Side-chain changes in an antibody Fv against a ribonuclease P protein

The target was the ribonuclease P protein component from Desulfitibacter: MVYYKKSENFRIGFSVSKKVGNAVVRNKVKRSLREICRKNLHLFPHGYDFIFIARPKIKGFSYQQVEREVVRKLKEVKL

The starting antibody Fv, numbered sequentially along each chain, was: VH: DVQLVESGGGLVQPGGSLRLSCTVSGISISSLLMTWVRQAPGKGLEYIGYILSESNIYYADSVKGRFTISKDTSKNTVYLQMNSLRAEDTAVYYCARAVNLYLTLALWGQGTLVTVSS VL: DIQMTQSPSTLSASVGDRVTITCQSSQNLNSDFSVSWYQQKPGKAPKLLIYWTDRLRSGVPSRFSGSGSGTEFTLTISSLQPDDFATYYCAGKNLNTNLTFGQGTKLEIK

Backbone model:
Amino acid sequence: MVYYKKSENFRIGFSVSKKVGNAVVRNKVKRSLREICRKNLHLFPHGYDFIFIARPKIKGFSYQQVEREVVRKLKEVKL
Amino acid sequence: DVQLVESGGGLVQPGGSLRLSCTVSGISISSLLMTWVRQAPGKGLEYIGYILSESNIYYADSVKGRFTISKDTSKNTVYLQMNSLRAEDTAVYYCARAVNLYLTLALWGQGTLVTVSS
Amino acid sequence: DIQMTQSPSTLSASVGDRVTITCQSSQNLNSDFSVSWYQQKPGKAPKLLIYWTDRLRSGVPSRFSGSGSGTEFTLTISSLQPDDFATYYCAGKNLNTNLTFGQGTKLEIK
């Protein structure tokens, strides 16, 4: 899930639901999301803040599947 | 209420120099991708270059070495310094806000005319 | 750099007509994010109509649509209105290329 809001800064935040797992699991998910965003930073609209929320559903997804969903969500941004 | 207003256009002789300004109101330019695009009279659009930060500036081949883009965040203004001007540089110059590095140009200024003629 | 070849250069049409403008790139455009379409009226700056190949800019009428992939992209107006007579430009970019505009299509009253 991705939330975005107009901002004078360009910032990306990550939140991982406690239902995803213990702290070790949640930190691994957060690191994966951070890396996916770094790889795809060229796609991010500037002038917005973004918050990525990992829900329990993410446990069944590969890194590549999560990356495809991030890109798809970025294309959904309204201009 | 974001607005882009270009200024600094005018008549200049070949070989001369001119600095254009793009002043932005309603939003800070500090994290924005700002672009310059020109349009010769009766012709199409031509990309010139973009700036994100002092370390992230790019130019089209047609203007490399002659044009410089800079950003002054304290004045919320982007500049286009044009040197060694030629007749083919005659155009309306637009600044525009790009969304991302694919340079989708979501917001444009009104343009400023530069005429290079003897 | 990418060449964007727009056709036709001039199009004459009547109100109510369905119009299609085509843009072809000299190389494969690798992302849906690569293509945008702009409308320009005389004496005014261009306006963004379609972004990322097929996304409609907020406030643009639904009669406008975009499509395409690879090297061929289209802008379609399903039922032409008086306000739509203008010049249209496609633009294309891969990540490591410059942004390139098509030469424009002037849409005129028949």

All structures and binding changes described here were predicted by computation, not observed in an experiment.

The first candidate carried light-chain D32L in CDR-L1, where the aspartate lay against target K75 and formed a salt bridge with it. With this change present, the hold on the target was predicted to loosen. No reliable pose emerged, but leucine cannot pair with a positive charge, so losing the bridge was a likely cause. The starting design remained the current lead.

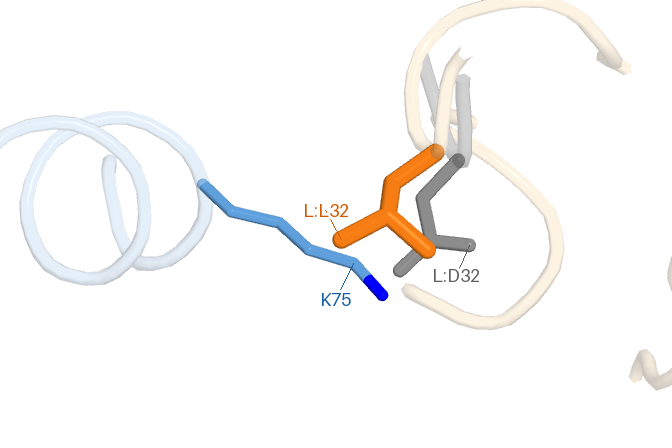
Light-chain D32L beside target K75, with the old side chain gray, the new one orange and the target blue. Each close-up shows one of several predicted models, with close polar atoms joined by dashes; the text follows the consensus of the predictions, so the two can differ.

Heavy-chain L33I altered a CDR-H1 leucine that rested against H46 in a target loop. After this change, the binder showed a predicted gain in affinity and became the current lead. Isoleucine touched the same histidine, so the contacts did not explain the gain, though branching nearer the backbone may have improved the fit.

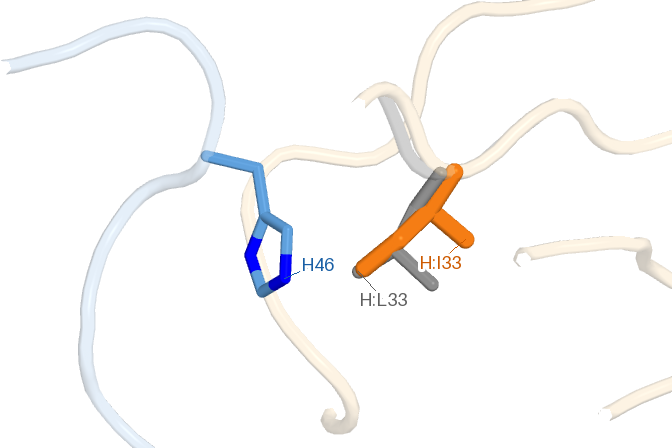
Heavy-chain L33I beside target H46.

The next candidate combined heavy-chain S28R/Y58N with light-chain N98P. S28 in CDR-H1 grazed target E8, while Y58 in CDR-H2 and N98 in CDR-L3 had no lasting target contact. The variant was computed to bind more strongly than the current lead, and all three changes were kept. The arginine lay against E8, while the other two positions still made no steady contact. A long, positive side chain plausibly suited the glutamate, but no single change could be credited.

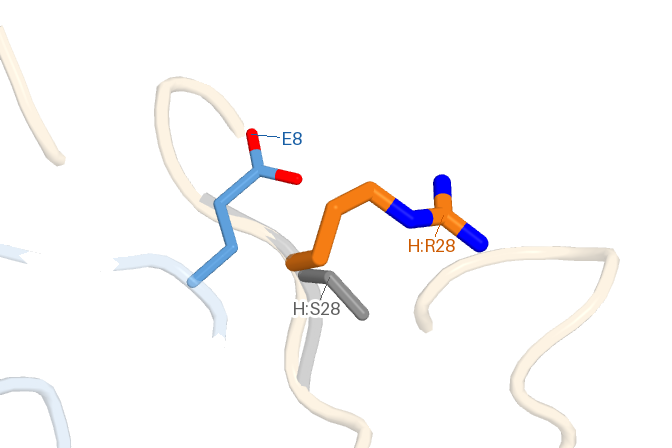
Heavy-chain S28R beside target E8.

Light-chain L95Y replaced a CDR-L3 leucine that touched H42 on a target helix. The binder bearing it was predicted to stick about as well as the current lead, which stayed in place. Tyrosine also met H42, suggesting that either an aliphatic or an aromatic surface could serve here.

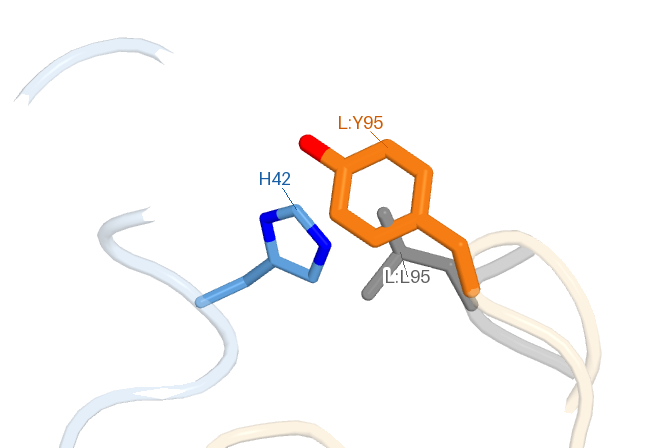
Light-chain L95Y beside target H42.

Heavy-chain S31Y/L32F came with light-chain D32R. In CDR-H1, S31 hydrogen-bonded to the backbone of target E8 and L32 brushed target H46 and G47; light-chain D32 paired with target K75. Against the current lead, modelled binding was far weaker, and the changes were dropped. The pose was too uncertain to read. Arginine may have repelled K75, or the aromatic rings may have crowded the target loops, but these effects could not be separated.

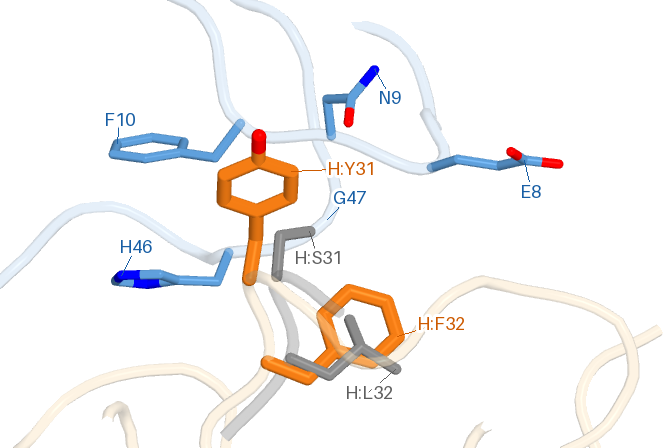
Heavy-chain S31Y/L32F with target E8, N9, F10, H46 and G47.

Light-chain R57K changed a CDR-L2 arginine lying against L79, at the end of the target sequence. With lysine present, the predicted hold stayed about the same, and arginine was retained. Lysine kept the L79 contact, probably because both side chains offer a leucine a similar hydrocarbon stem.

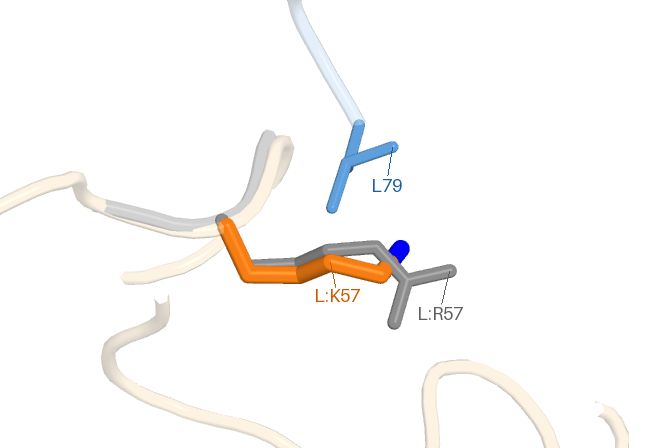
Light-chain R57K beside target L79.

Heavy-chain N100L replaced a CDR-H3 asparagine that touched target L43 and hydrogen-bonded to its backbone. After the change, computed affinity fell far below that of the current lead. Leucine contacted target L43 and P45 but could not make the hydrogen bond, and neighboring heavy-chain L101 lost both its packing and its backbone bond with target H42. The asparagine, which was kept, seemed to hold this stretch of the loop in position.

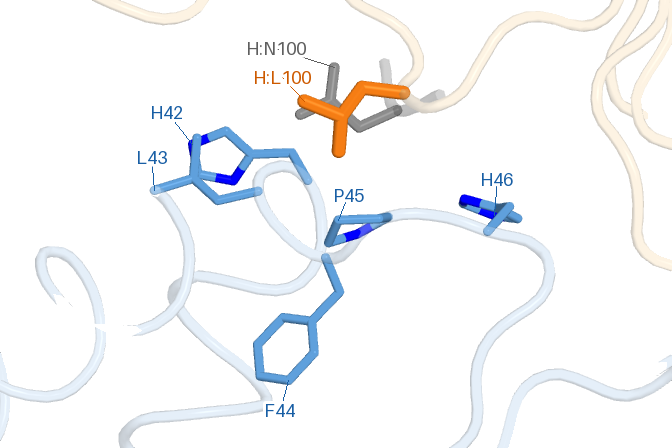
Heavy-chain N100L with target H42, L43, F44, P45 and H46.

Light-chain D32F returned to the aspartate that bridged to target K75. This variant was predicted to bind less strongly than the current lead and was set aside. Phenylalanine touched K75 without pairing with its charge. Elsewhere in the light chain, D54 lost its salt bridge to K75, R55 its packing on K75, and W52 its contact with target L79. Together with D32L, this suggested that hydrophobic contact could not replace the negative charge.

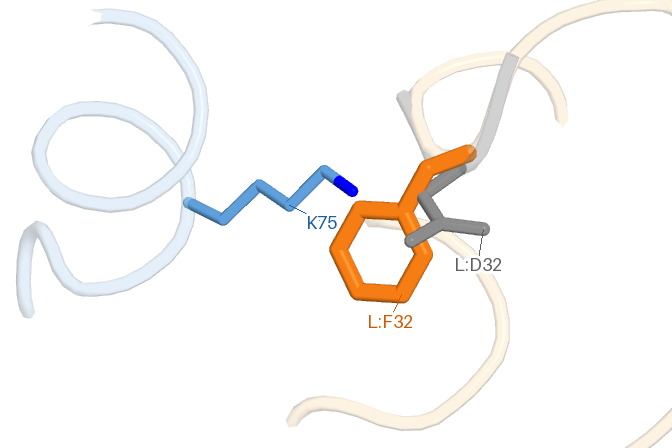
Light-chain D32F beside target K75.

Heavy-chain L101I altered the CDR-H3 leucine that leaned on target H42 and shared a backbone-to-backbone hydrogen bond with it. The binder bearing isoleucine was expected to stick far worse than the current lead, so leucine stayed. Contact with H42 survived, but the hydrogen bond did not. Branching close to the main chain probably disturbed the geometry that bond needed, which is one way a side chain can affect a bond it takes no part in.

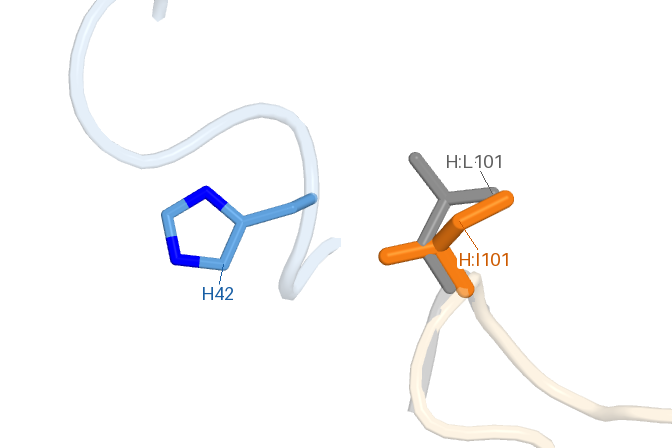
Heavy-chain L101I beside target H42.

Light-chain Y51L changed a framework tyrosine that lay against target L79 and hydrogen-bonded to the backbone of V77 and L79. Compared with the current lead, the variant's predicted binding was far weaker, and it was discarded. Leucine scarcely reached L79. Light-chain F33, W52 and R55 lost packing against target L74, V77 and K75 respectively, and new contacts, including F33 with target V71, did not compensate. Both the reach and the hydroxyl of tyrosine appeared to matter.

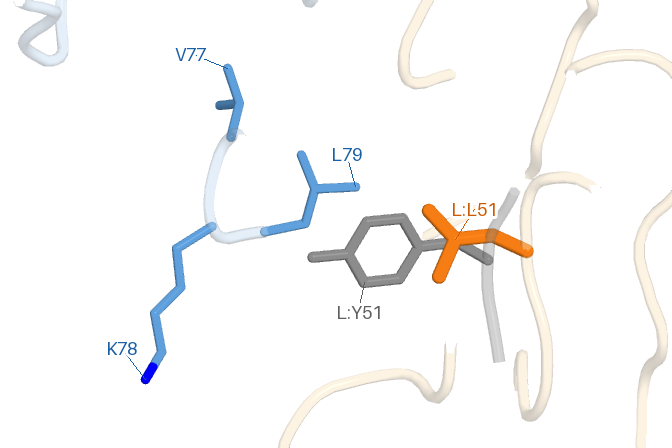
Light-chain Y51L with target V77, K78 and L79.

Heavy-chain L52P was combined with light-chain D32E/L95I. L52 in CDR-H2 skimmed target H46, D32 bridged to target K75, and L95 touched target H42. With these changes present, the modelled hold loosened, and the current lead stood. Glutamate kept the salt bridge and isoleucine kept the H42 contact, while proline had no steady contact. Proline may have distorted its loop, or the longer acid may have fitted less well, but the cause was not isolated.

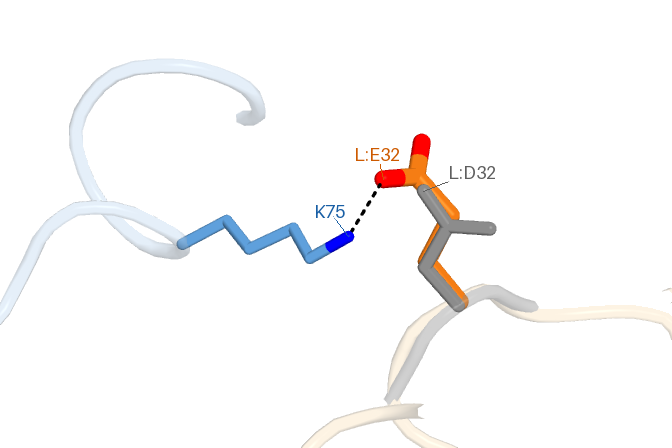
Light-chain D32E beside target K75.

Another candidate joined heavy-chain R28N/L52N to light-chain R55K. R28 contacted target E8 and L52 lightly touched target H46, while R55 in CDR-L2 lay along target K75 and E76 and hydrogen-bonded to their backbone. After these changes, the binder showed a large predicted loss in affinity relative to the current lead, and none was kept. There was no dependable pose. Lysine may have failed to reproduce the bonds of arginine's broad guanidinium group, though either heavy-chain change could also have contributed.

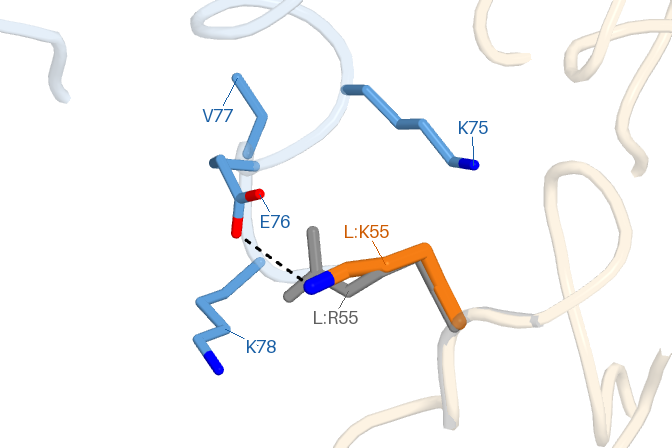
Light-chain R55K with target K75, E76, V77 and K78.

Heavy-chain N100S came with light-chain D54E/L95I. N100 bonded to the backbone of target L43, D54 in CDR-L2 formed a salt bridge with target K75, and L95 met target H42. The variant was computed to bind far less strongly than the current lead and was not adopted. Serine only brushed the target around L43, glutamate made no lasting contact, and isoleucine still touched H42. Light-chain R55 also lost its packing on K75 and its bond to target E76. Polar side chains probably needed a particular length to reach their partners, although the blame could not be divided.

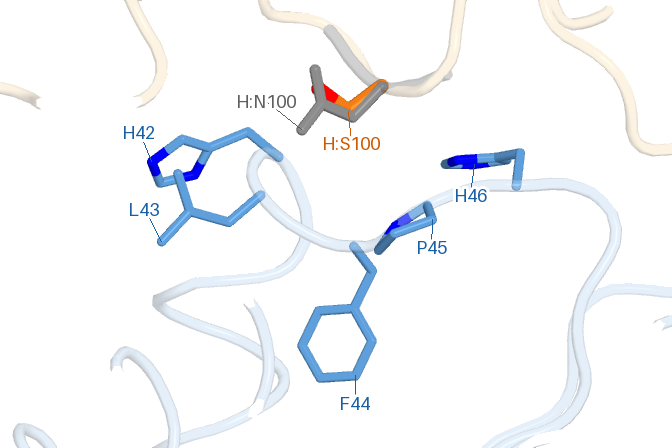
Heavy-chain N100S with target H42, L43, F44, P45 and H46.

Heavy-chain S31V replaced the CDR-H1 serine that bonded to the backbone of target E8. The binder bearing it was predicted to stick about as well as the current lead, so serine remained. Valine gave up that bond but touched target N9 and F10 and made a hydrogen bond through its backbone to target H46, while heavy-chain L52 settled against H46. The gains and the loss apparently balanced.

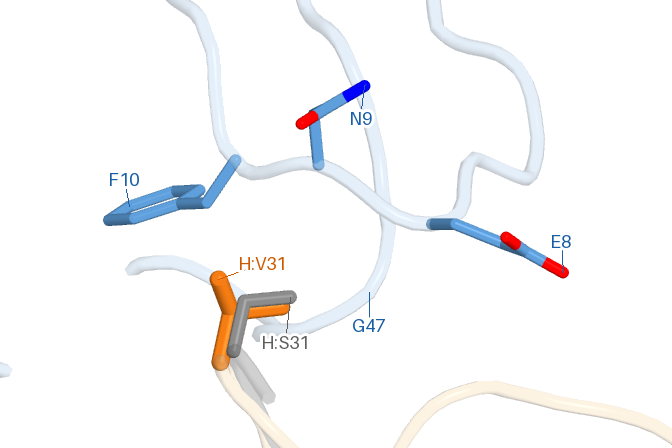
Heavy-chain S31V with target E8, N9, F10 and G47.

Heavy-chain Y102M changed a CDR-H3 tyrosine resting on target H42 and L43. Set against the current lead, the variant was predicted to bind tighter, and it took over as the lead. Methionine retained only the H42 contact, and heavy-chain L52 gained packing against target H46. A flexible, nonpolar side chain may have seated more comfortably than the rigid ring. The L52 contact alone was a doubtful explanation, since it had also appeared with S31V.

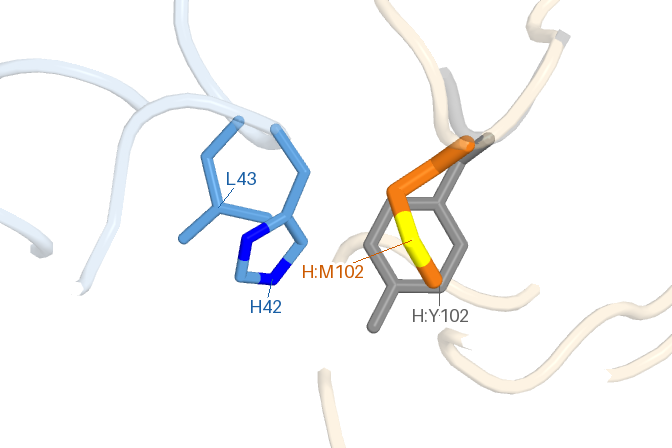
Heavy-chain Y102M with target H42 and L43.

Heavy-chain S31I revisited the serine, which in this lead bonded to the backbone of target E8 and also touched N9. With isoleucine present, the computed hold was about unchanged, and the current lead was kept. Isoleucine touched N9 and made a backbone hydrogen bond to target H46. As with valine, new interactions seemed to offset the missing hydroxyl.

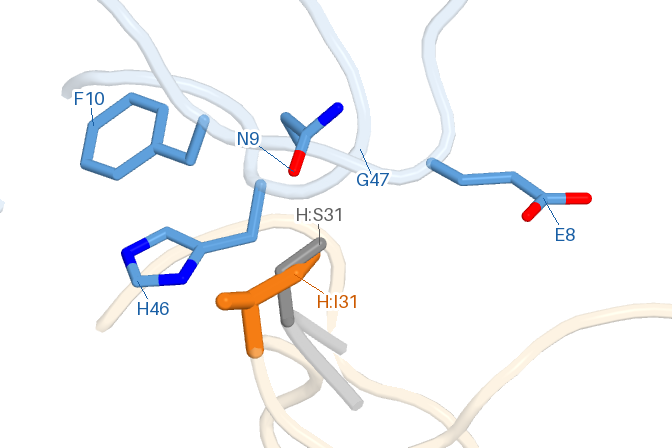
Heavy-chain S31I with target E8, N9, F10, H46 and G47.

Light-chain Y51W put a larger ring in place of the tyrosine that bonded to the backbone of target V77 and L79. After the change, predicted affinity dropped far below that of the current lead, and tyrosine stayed. Tryptophan lay against L79 without making those bonds. Light-chain D32 lost its packing and salt bridge with target K75, and F33 lost target L74, although new contacts formed with target E8, N9 and L43. Since a smaller and a larger residue both fared poorly, the placement of the tyrosine hydroxyl probably mattered more than bulk.

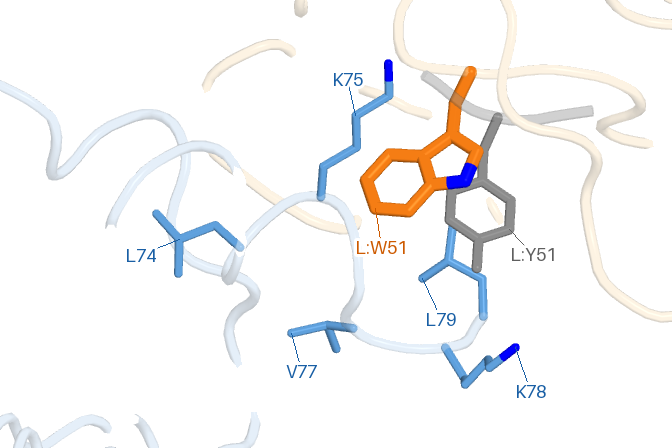
Light-chain Y51W with target L74, K75, V77, K78 and L79.

Heavy-chain M102N replaced the methionine lying against target H42. This variant was modelled as binding less strongly than the current lead and was dropped. Asparagine only grazed target H42 and L43, suggesting that it was too short and polar to pack as methionine did.

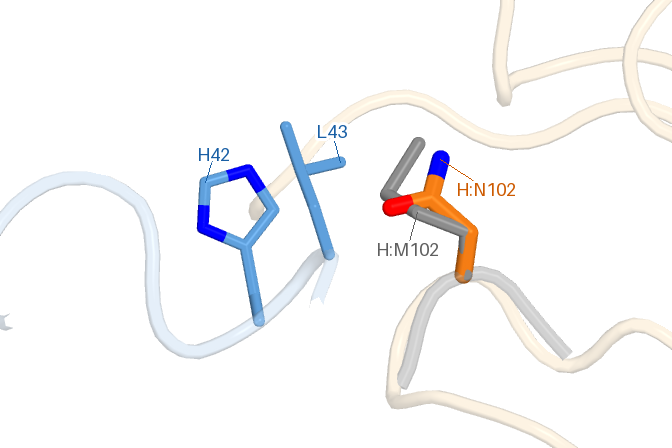
Heavy-chain M102N with target H42 and L43.

The best design overall carried heavy-chain S28R/L33I/Y58N/Y102M and light-chain N98P. It was predicted to bind far better than the starting design, with a confidently modelled interface.

Its sequence was: VH: DVQLVESGGGLVQPGGSLRLSCTVSGIRISSLIMTWVRQAPGKGLEYIGYILSESNINYADSVKGRFTISKDTSKNTVYLQMNSLRAEDTAVYYCARAVNLMLTLALWGQGTLVTVSS VL: DIQMTQSPSTLSASVGDRVTITCQSSQNLNSDFSVSWYQQKPGKAPKLLIYWTDRLRSGVPSRFSGSGSGTEFTLTISSLQPDDFATYYCAGKNLNTPLTFGQGTKLEIK

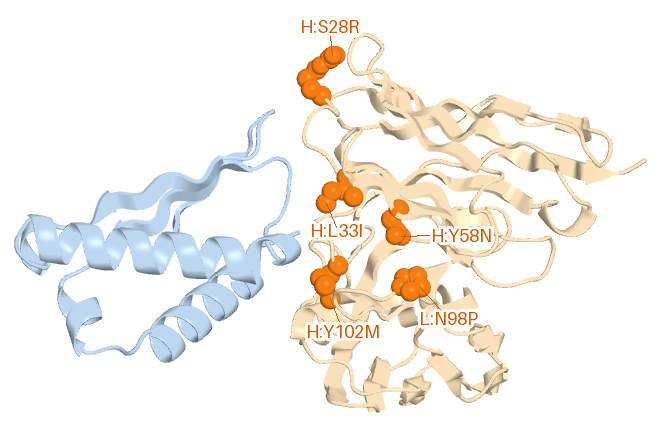
The whole final complex, with the target pale blue, the binder pale orange and the side chains that differ from the start as orange spheres.

Taken together, the predictions favored a binder that hydrogen-bonded to the target's backbone along two stretches. At target H42 to H46, heavy-chain R97, V99, N100 and L101 supplied those bonds, with asparagine preferred at 100 and leucine at 101. Nearby, heavy-chain isoleucine at 33 and flexible, nonpolar methionine at 102 were favored against the target histidines. At target K75 to L79, the predictions favored light-chain tyrosine at 51 and a negative charge at 32. Light-chain D54 and R55 also appeared worth keeping, though they were changed only in combinations, while light-chain F33, W52 and S58 made contacts there but were never varied.

There was more freedom at heavy-chain 31, which accepted valine or isoleucine, at light-chain 57, which accepted lysine, and at light-chain 95, which accepted tyrosine. Heavy-chain R28 near target E8 was favored only as part of a group. The predictions argued against removing the acid beside target K75, against trading the hydrogen-bonding side chains of heavy-chain N100 or light-chain Y51 for hydrophobic contact, and against branching next to the backbone at heavy-chain 101.